# Side-chain recognition between a nanobody and ribosomal protein uL23

The target was the large ribosomal subunit protein uL23 of *Aquifex pyrophilus*: MSQRKPWEILIRPIITEKSNRLMEDYNKYTFEVALDASKPEIKEAVEKLFNVKVKKVNTMIVKPKKKRVWERFRQYGTTKKWKKAIVTLEKGINRHPWVCSEVRCRDGC

The starting binder was a 117-residue nanobody: EVQLVESGGGLVQPGRSLTLSCAASGSTSSPYTDGWYRQAPGKQRELVAAILRDMLIYADSVKGRFTISRDNAKNSIYLQMNSLRPEDTALYYCARLDFDEGPDVYWGQGTQVTVSS

This is the structural model for those sequences.
């Protein structure tokens, strides 16, 4: 299975003060994505799921952090490793691939 | 099969607010994306806002002013439009992208929003 369903690639939004500013100011949306998702897979998933055109995808791995639960026990709770994607959308989208493939596309589909 | 019916459009003054509603009938297998689109005269249809689960996307021109929401119990989708501007004048459509067995797109007939003094 080299291609996954688009909804399996996008996991959840990342909602912080910083990500909200990126969205409002720069048209950039921040998501948690499948850890092994590639930039082309992420681009395709967002375009299909939201009927938008993606200009750019940046990814980074958010490393697990060791959290000391109790110092004396040297027990660690860790955050899980996950992939963050920042997706930049095009302004003024004039075409969507699935719209043209599902119905006859003319102006005003 | 899904049918979508928009309502709530009208003529409003700049700076005012409107709430659009979209009633969906029929059943849709999860997952699906609901969205609001608009088309101004002489322009192509454009995305205004879309919602899939807890993921939201807004057009750059409406961020901070418009809010999409969904009430699954009523099978209804809403668009709260605040601080309306003349450039928001358009025919607004509700749409549902159903991904079961391949993407199907269902469109409503549209509701007109006119922002003018």
């Amino acid at each position: 299975m080299s291609q996954r369903k688009p909804w399996e690639i996008l996991i959840r939004p990342i909602i912080t003060e910083k990500s909200n500013r990126l969205m409002e100011d720069y048209n950039k949306y921040t998501f948690e994505v499948a850890l092994d998702a590639s930039k082309p897979e992420i681009k395709e998933a967002v375009e299909k799921l939201f009927n938008v055109k993606v200009k750019k995808v940046n990814t980074m791995i958010v490393k697990p952090k060791k959290k000391r639960v109790w110092e004396r026990f040297r027990q660690y709770g860790t955050t899980k490793k996950w992939k963050k994607a920042i997706v930049t959308l095009e302004k003024g989208i004039n075409r969507h691939p699935w719209v043209c493939s599902e119905v006859r596309c003319r102006d005003g589909c | 099969e899904v049918q979508l019916v928009e309502s709530g459009g009208g003529l409003v003054q700049p700076g005012r607010s409107l709430t659009l509603s979209c009633a969906a009938s029929g059943s849709t297998s999860s997952p699906y994306t609901d969205g609001w689109y608009r088309q101004a005269p002489g322009k192509q249809r454009e995305l205004v806002a879309a919602i899939l689960r807890d993921m939201l996307i807004y057009a750059d021109s409406v961020k901070g002013r418009f809010t999409i929401s969904r009430d699954n119990a009523k099978n209804s989708i809403y668009l709260q439009m605040n601080s309306l501007r003349p450039e928001d004048t358009a025919l607004y459509y509700c749409a549902r992208l159903d991904f079961d067995e391949g993407p199907d797109v269902y469109w409503g007939q549209g509701t007109q929003v006119t922002v003018s003094s």

All structures and changes in binding described here were computed, not measured. Residues are numbered sequentially along each chain, without an antibody numbering scheme.

The site centred on a largely hydrophobic surface that included target W7, Y29, L49 and F50. From the binder's CDR2, L52 and I57 lay against target F50 and its neighbours, while M55 covered the stretch around target P13. Binder T33 in CDR1 hydrogen-bonded to the backbone of target L49, and F99 in CDR3 rested beside target W7 and K48. Each round modified the working design, meaning the best variant up to that point.

## Round 1: L97Q/F99Y

In CDR3, L97 only grazed target K48, L49 and N51, whereas F99 packed against target W7, K48 and L49. For the L97Q/F99Y variant, predicted affinity declined sharply, and the starting design was retained.

The variant could not be placed reliably on the target. Both substitutions added polarity near a hydrophobic patch, a plausible liability, but their effects could not be separated.

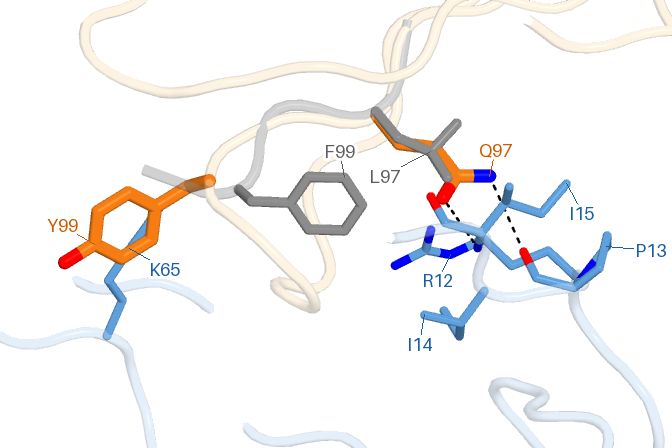
L97Q/F99Y near target R12, P13, I14, I15 and K65, with the earlier binder overlaid on the new pose (old side chains gray, new ones orange, target residues blue). The close-ups each come from a single predicted structure, whose polar contacts are dashed; some don't hold up in repeat predictions, and the text doesn't count them.

## Round 2: L52F/P103D

L52 in CDR2 contacted target L49 and F50, and P103 in CDR3 brushed target W98. The net prediction for L52F/P103D was greatly improved binding, and the variant became the working design.

In a shifted pose, F52 kept the leucine's partners and also reached target W7, while D103 formed a salt bridge with target K48. Binder R53 lost its hydrogen bond to the target L10 backbone. Broader aromatic packing, charge pairing or both could have supplied the gain.

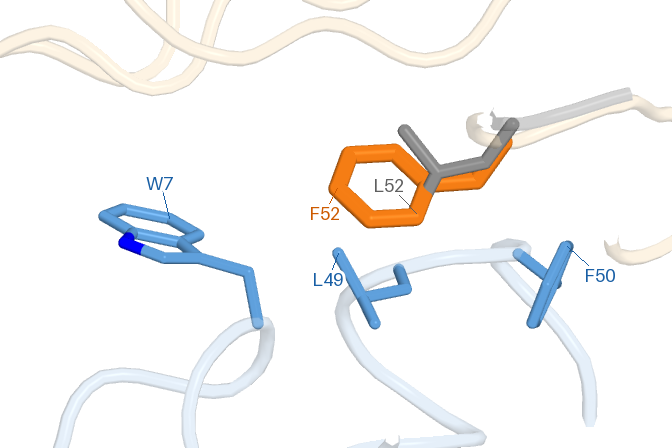
L52F beside target W7, L49 and F50.

## Round 3: F52W

F52W enlarged the CDR2 ring that lay against target W7, L49 and F50. Modelled target engagement was greatly reduced relative to the working design, so F52 stayed.

Tryptophan touched the same residues, but the binder moved: R53 lost a hydrogen bond to the target W7 backbone, and K63 its packing against target M23. New framework contacts did not compensate. The space apparently accommodated a phenyl ring more readily than an indole.

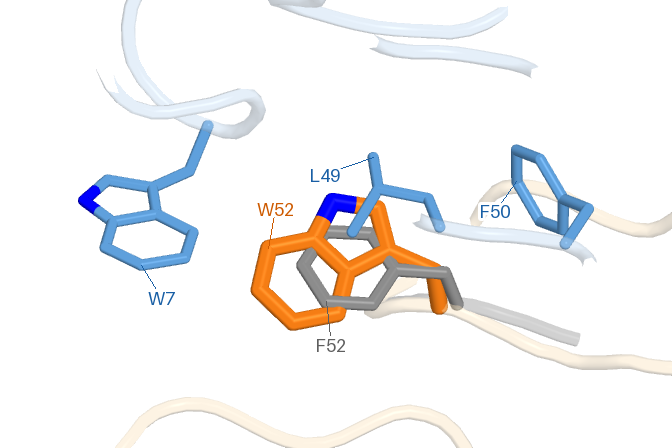
F52W beside target W7, L49 and F50.

## Round 4: M55W/F99M

M55 in CDR2 lay along target L10, I11, R12, P13 and F31, and F99 in CDR3 met target W7, K48 and L49. Versus the working design, M55W/F99M was predicted to be the weaker binder and was set aside.

M99 kept the phenylalanine's partners, while W55 exchanged target F31 for W7 and L49. The pose shifted, parting binder F52 from target F50 and binder D54 from target P13. The rigid indole may have displaced CDR2, although removing the ring at position 99 could also have mattered.

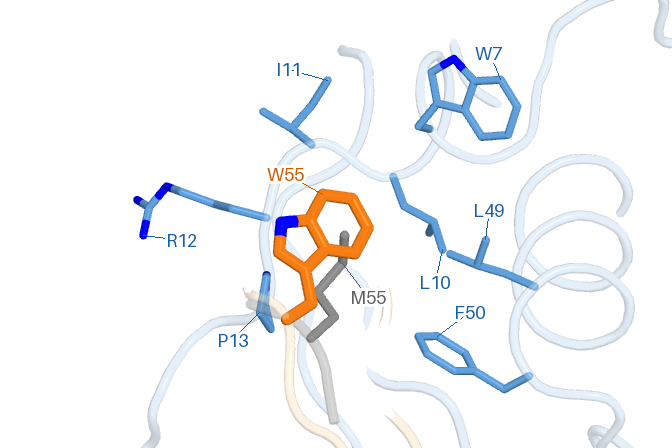
M55W among target W7, L10, I11, R12, P13, L49 and F50.

## Round 5: P31N

P31 in CDR1 rested against target W7. For the P31N variant, computed affinity improved slightly, and the substitution was carried forward.

N31 still touched target W7, while binder R53 switched from hydrogen bonding with that residue's backbone to packing against it. Removing proline's constraint may have let the loops settle a little differently.

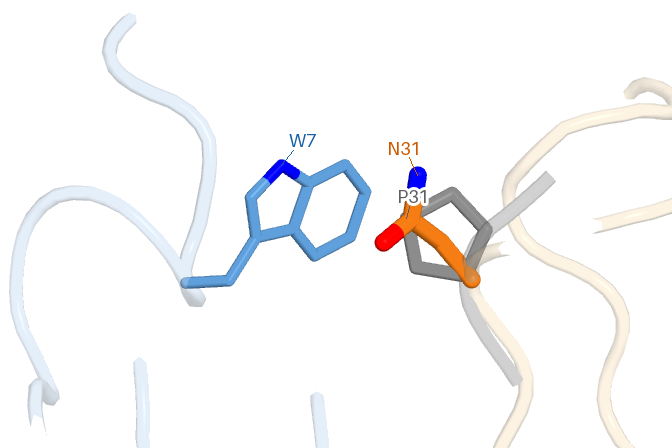
P31N next to target W7.

## Round 6: L56A/F99Y

L56 in CDR2 made only glancing contact with target Y29, and F99 in CDR3 sat against target W7, K48 and L49. On balance, L56A/F99Y left predicted binding about the same and was not adopted.

A56 remained marginal to the interface. Y99 packed against target W7 and L49 and hydrogen-bonded to the latter's backbone, but the salt bridge from binder D103 to target K48 disappeared. Gains and losses may have cancelled.

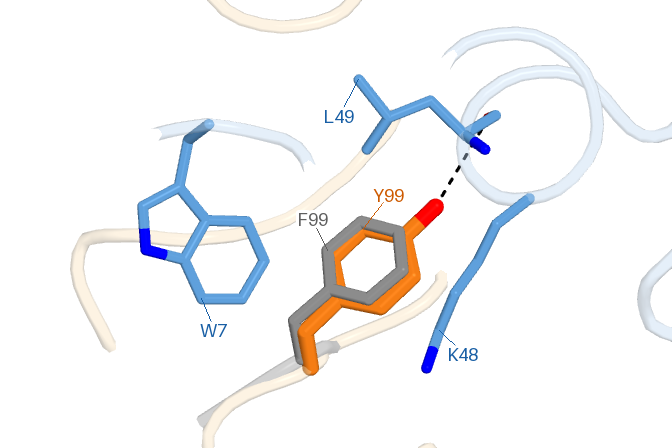
F99Y with target W7, K48 and L49.

## Round 7: F99Y

Made alone, F99Y added a hydroxyl to the CDR3 ring that contacted target W7, K48 and L49. Its modelled effect was reduced target engagement, and F99 was kept.

Y99 now lay against target P6 and W7, away from K48 and L49, and binder D103 again lost its salt bridge. The hydroxyl's need for a polar partner may have repositioned the ring. Comparison with round 6 suggested that L56A had offset a cost of tyrosine.

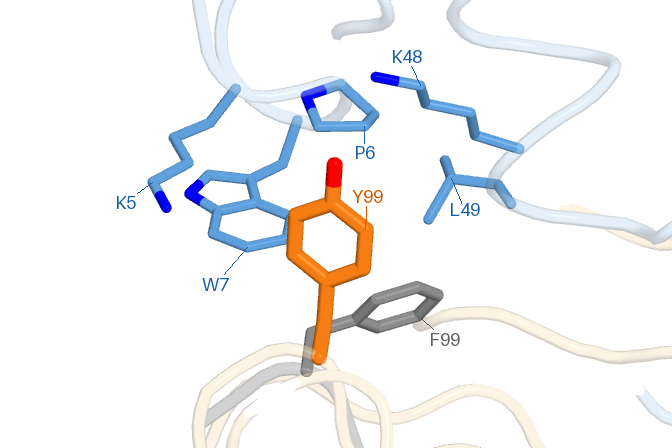
F99Y with target K5, P6, W7, K48 and L49.

## Round 8: N31P/R53F

N31 in CDR1 and R53 in CDR2 both leaned on target W7. Compared with the working design, N31P/R53F was expected to bind more weakly, and neither substitution was retained.

P31 maintained the contact, but F53 found no consistent partner. Proline had ranked only slightly below asparagine in round 5, so losing the packing of the long, flexible arginine probably added to the penalty.

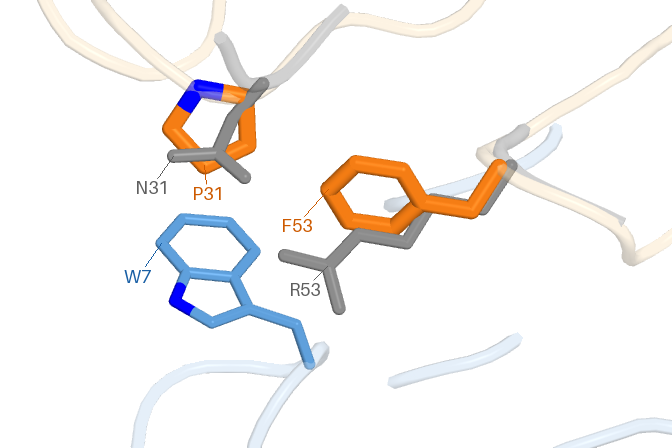
N31P/R53F near target W7.

## Round 9: N31W/I57L

N31 in CDR1 touched target W7, while I57 in CDR2 fitted against target Y29, F50 and L89. For N31W/I57L, predicted affinity declined, leaving the working design unchanged.

Both new residues kept those partners, and L57 added target V52. However, binder R53 parted from target W7 and binder M55 from target R12. Either extra bulk at position 31 or altered branching at 57 could have disturbed CDR2.

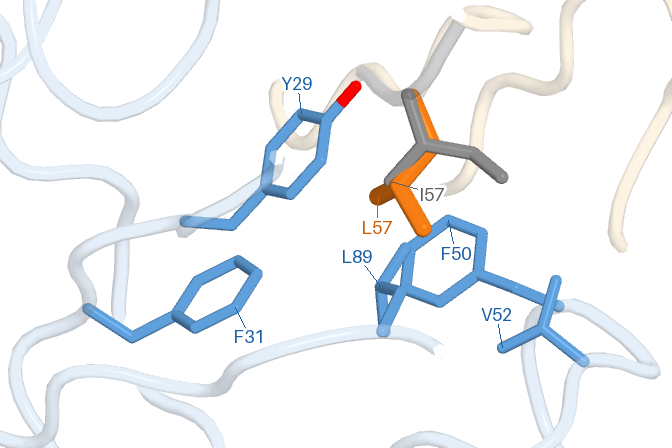
I57L among target Y29, F31, F50, V52 and L89.

## Round 10: L56A/D104K

L56 in CDR2 skimmed target Y29, and D104 in CDR3 had no persistent target contact. The computed result for L56A/D104K was improved binding, and both substitutions entered the working design.

Neither position gained a contact, so no direct interaction explained the result. Elsewhere, binder T33 gained packing against target F50 and W98, and binder K63 against target E24, while binder D60 left target K91. An indirect benefit from alanine would agree with rounds 6 and 7, but the charge reversal may also have contributed.

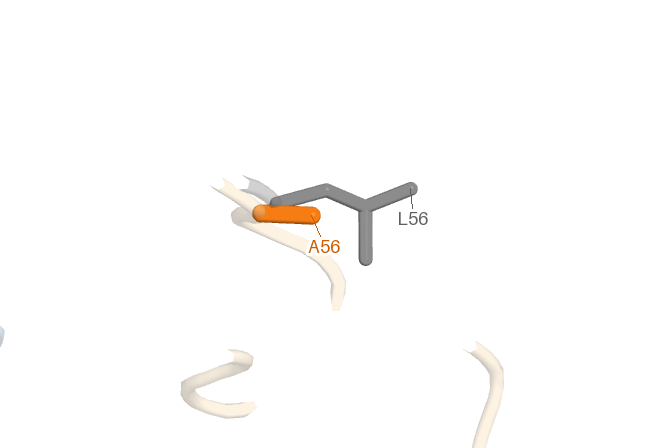
L56A, with no target residue near enough to be drawn.

## Round 11: A95D

A95, at the base of CDR3, lay against target W98. With A95D, modelled target engagement was comparable to that of the working design, and alanine stayed.

D95 packed against and hydrogen-bonded to target H96, while binder T33 and Y37 lost contact with target W98. New polar interactions seemed roughly to balance the lost packing.

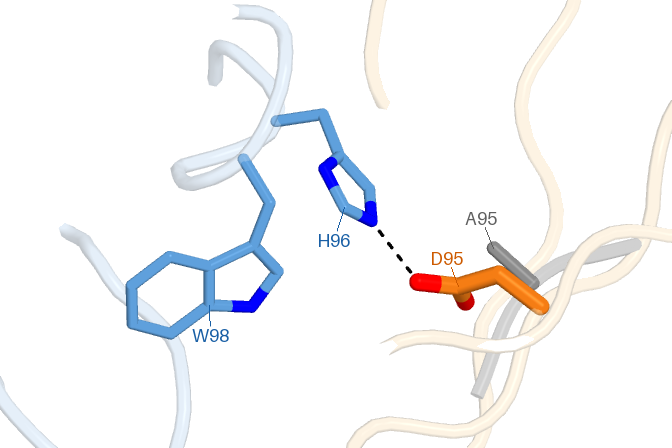
A95D beside target H96 and W98.

## Round 12: I57W

I57W replaced the CDR2 side chain nestled against target Y29, F50 and L89. Versus the working design, this variant was predicted to be a much weaker binder and was dropped.

W57 reached the same residues plus target V52, but the pose shifted, and binder T33 traded its packing on target F50 and W98 for L49. The indole was probably too bulky. As in round 9, touching more residues did not imply a better fit.

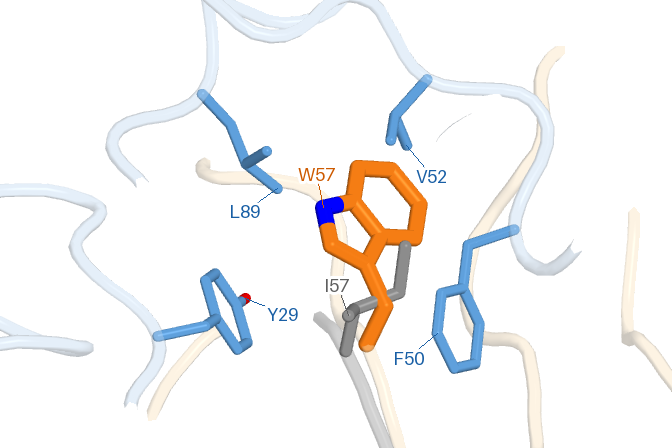
I57W among target Y29, F50, V52 and L89.

## Round 13: T33V/F99L

T33 in CDR1 hydrogen-bonded to the target L49 backbone and touched target F50 and W98; F99 in CDR3 spanned target W7, K48 and L49. For T33V/F99L, computed affinity fell steeply, and the pair was discarded.

V33 contacted target L49 and W98 but lacked the hydroxyl for the hydrogen bond. L99 reached only target W7. Either loss, or both, could have accounted for the decline.

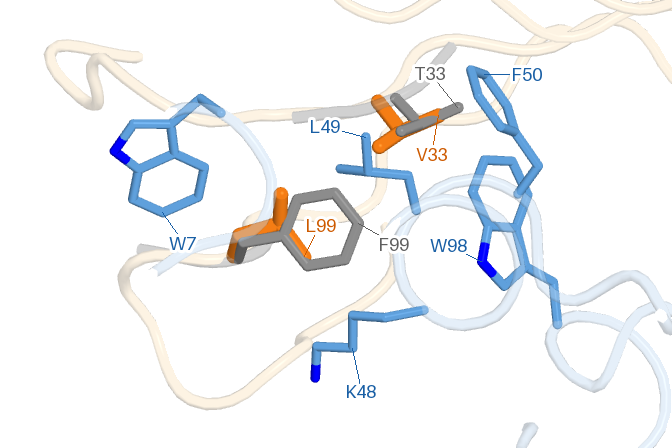
T33V/F99L with target W7, K48, L49, F50 and W98.

## Round 14: F99K

F99K put a flexible, charged side chain in place of the CDR3 ring adjoining target W7, K48 and L49. The prediction was poorer binding, so phenylalanine remained.

K99 hydrogen-bonded to the target K48 backbone and touched target L49, but no longer met target W7. The polar bond apparently could not replace the aromatic packing.

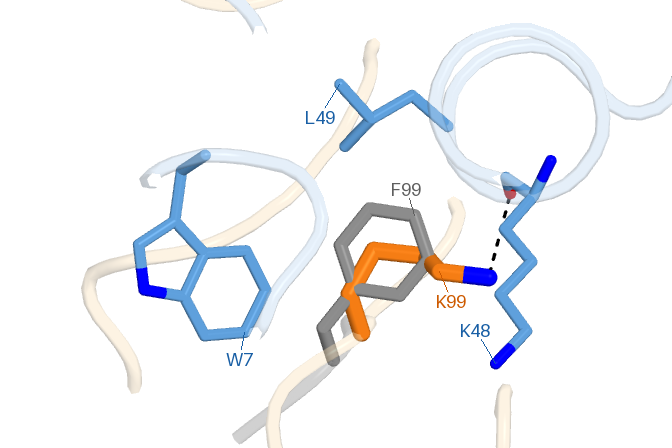
F99K with target W7, K48 and L49.

## What the predictions favored

The best design overall carried P31N/L52F/L56A/P103D/D104K. Its interface was modelled with confidence, and it was predicted to bind far better than the starting nanobody.

Its sequence was: EVQLVESGGGLVQPGRSLTLSCAASGSTSSNYTDGWYRQAPGKQRELVAAIFRDMAIYADSVKGRFTISRDNAKNSIYLQMNSLRPEDTALYYCARLDFDEGDKVYWGQGTQVTVSS

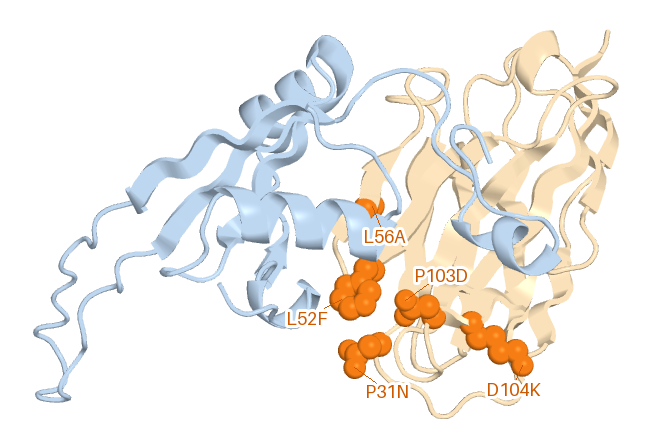
The whole final complex, with the target pale blue, the binder pale orange and the side chains that differ from the start as orange spheres.

The predictions favored a binder that covered target W7, L49 and F50 with closely sized nonpolar groups: phenylalanine at positions 52 and 99, and isoleucine at 57. Flexible M55 followed target L10 to P13, while binder N31 and R53 flanked target W7. The preferred design also paired the T33 hydroxyl with the target L49 backbone and acidic D103 with target K48, though neither was tested alone. Binder A95, L97, V105 and W107 gathered around target W98, and a small residue at 56 combined with lysine at 104 appeared to help indirectly.

The predictions argued against tryptophan at 52 or 57 and, less certainly, at 31 or 55. They also disfavored a hydroxyl or a positive charge at 99. On this surface, added contacts seemed useful chiefly when the neighbouring packing survived.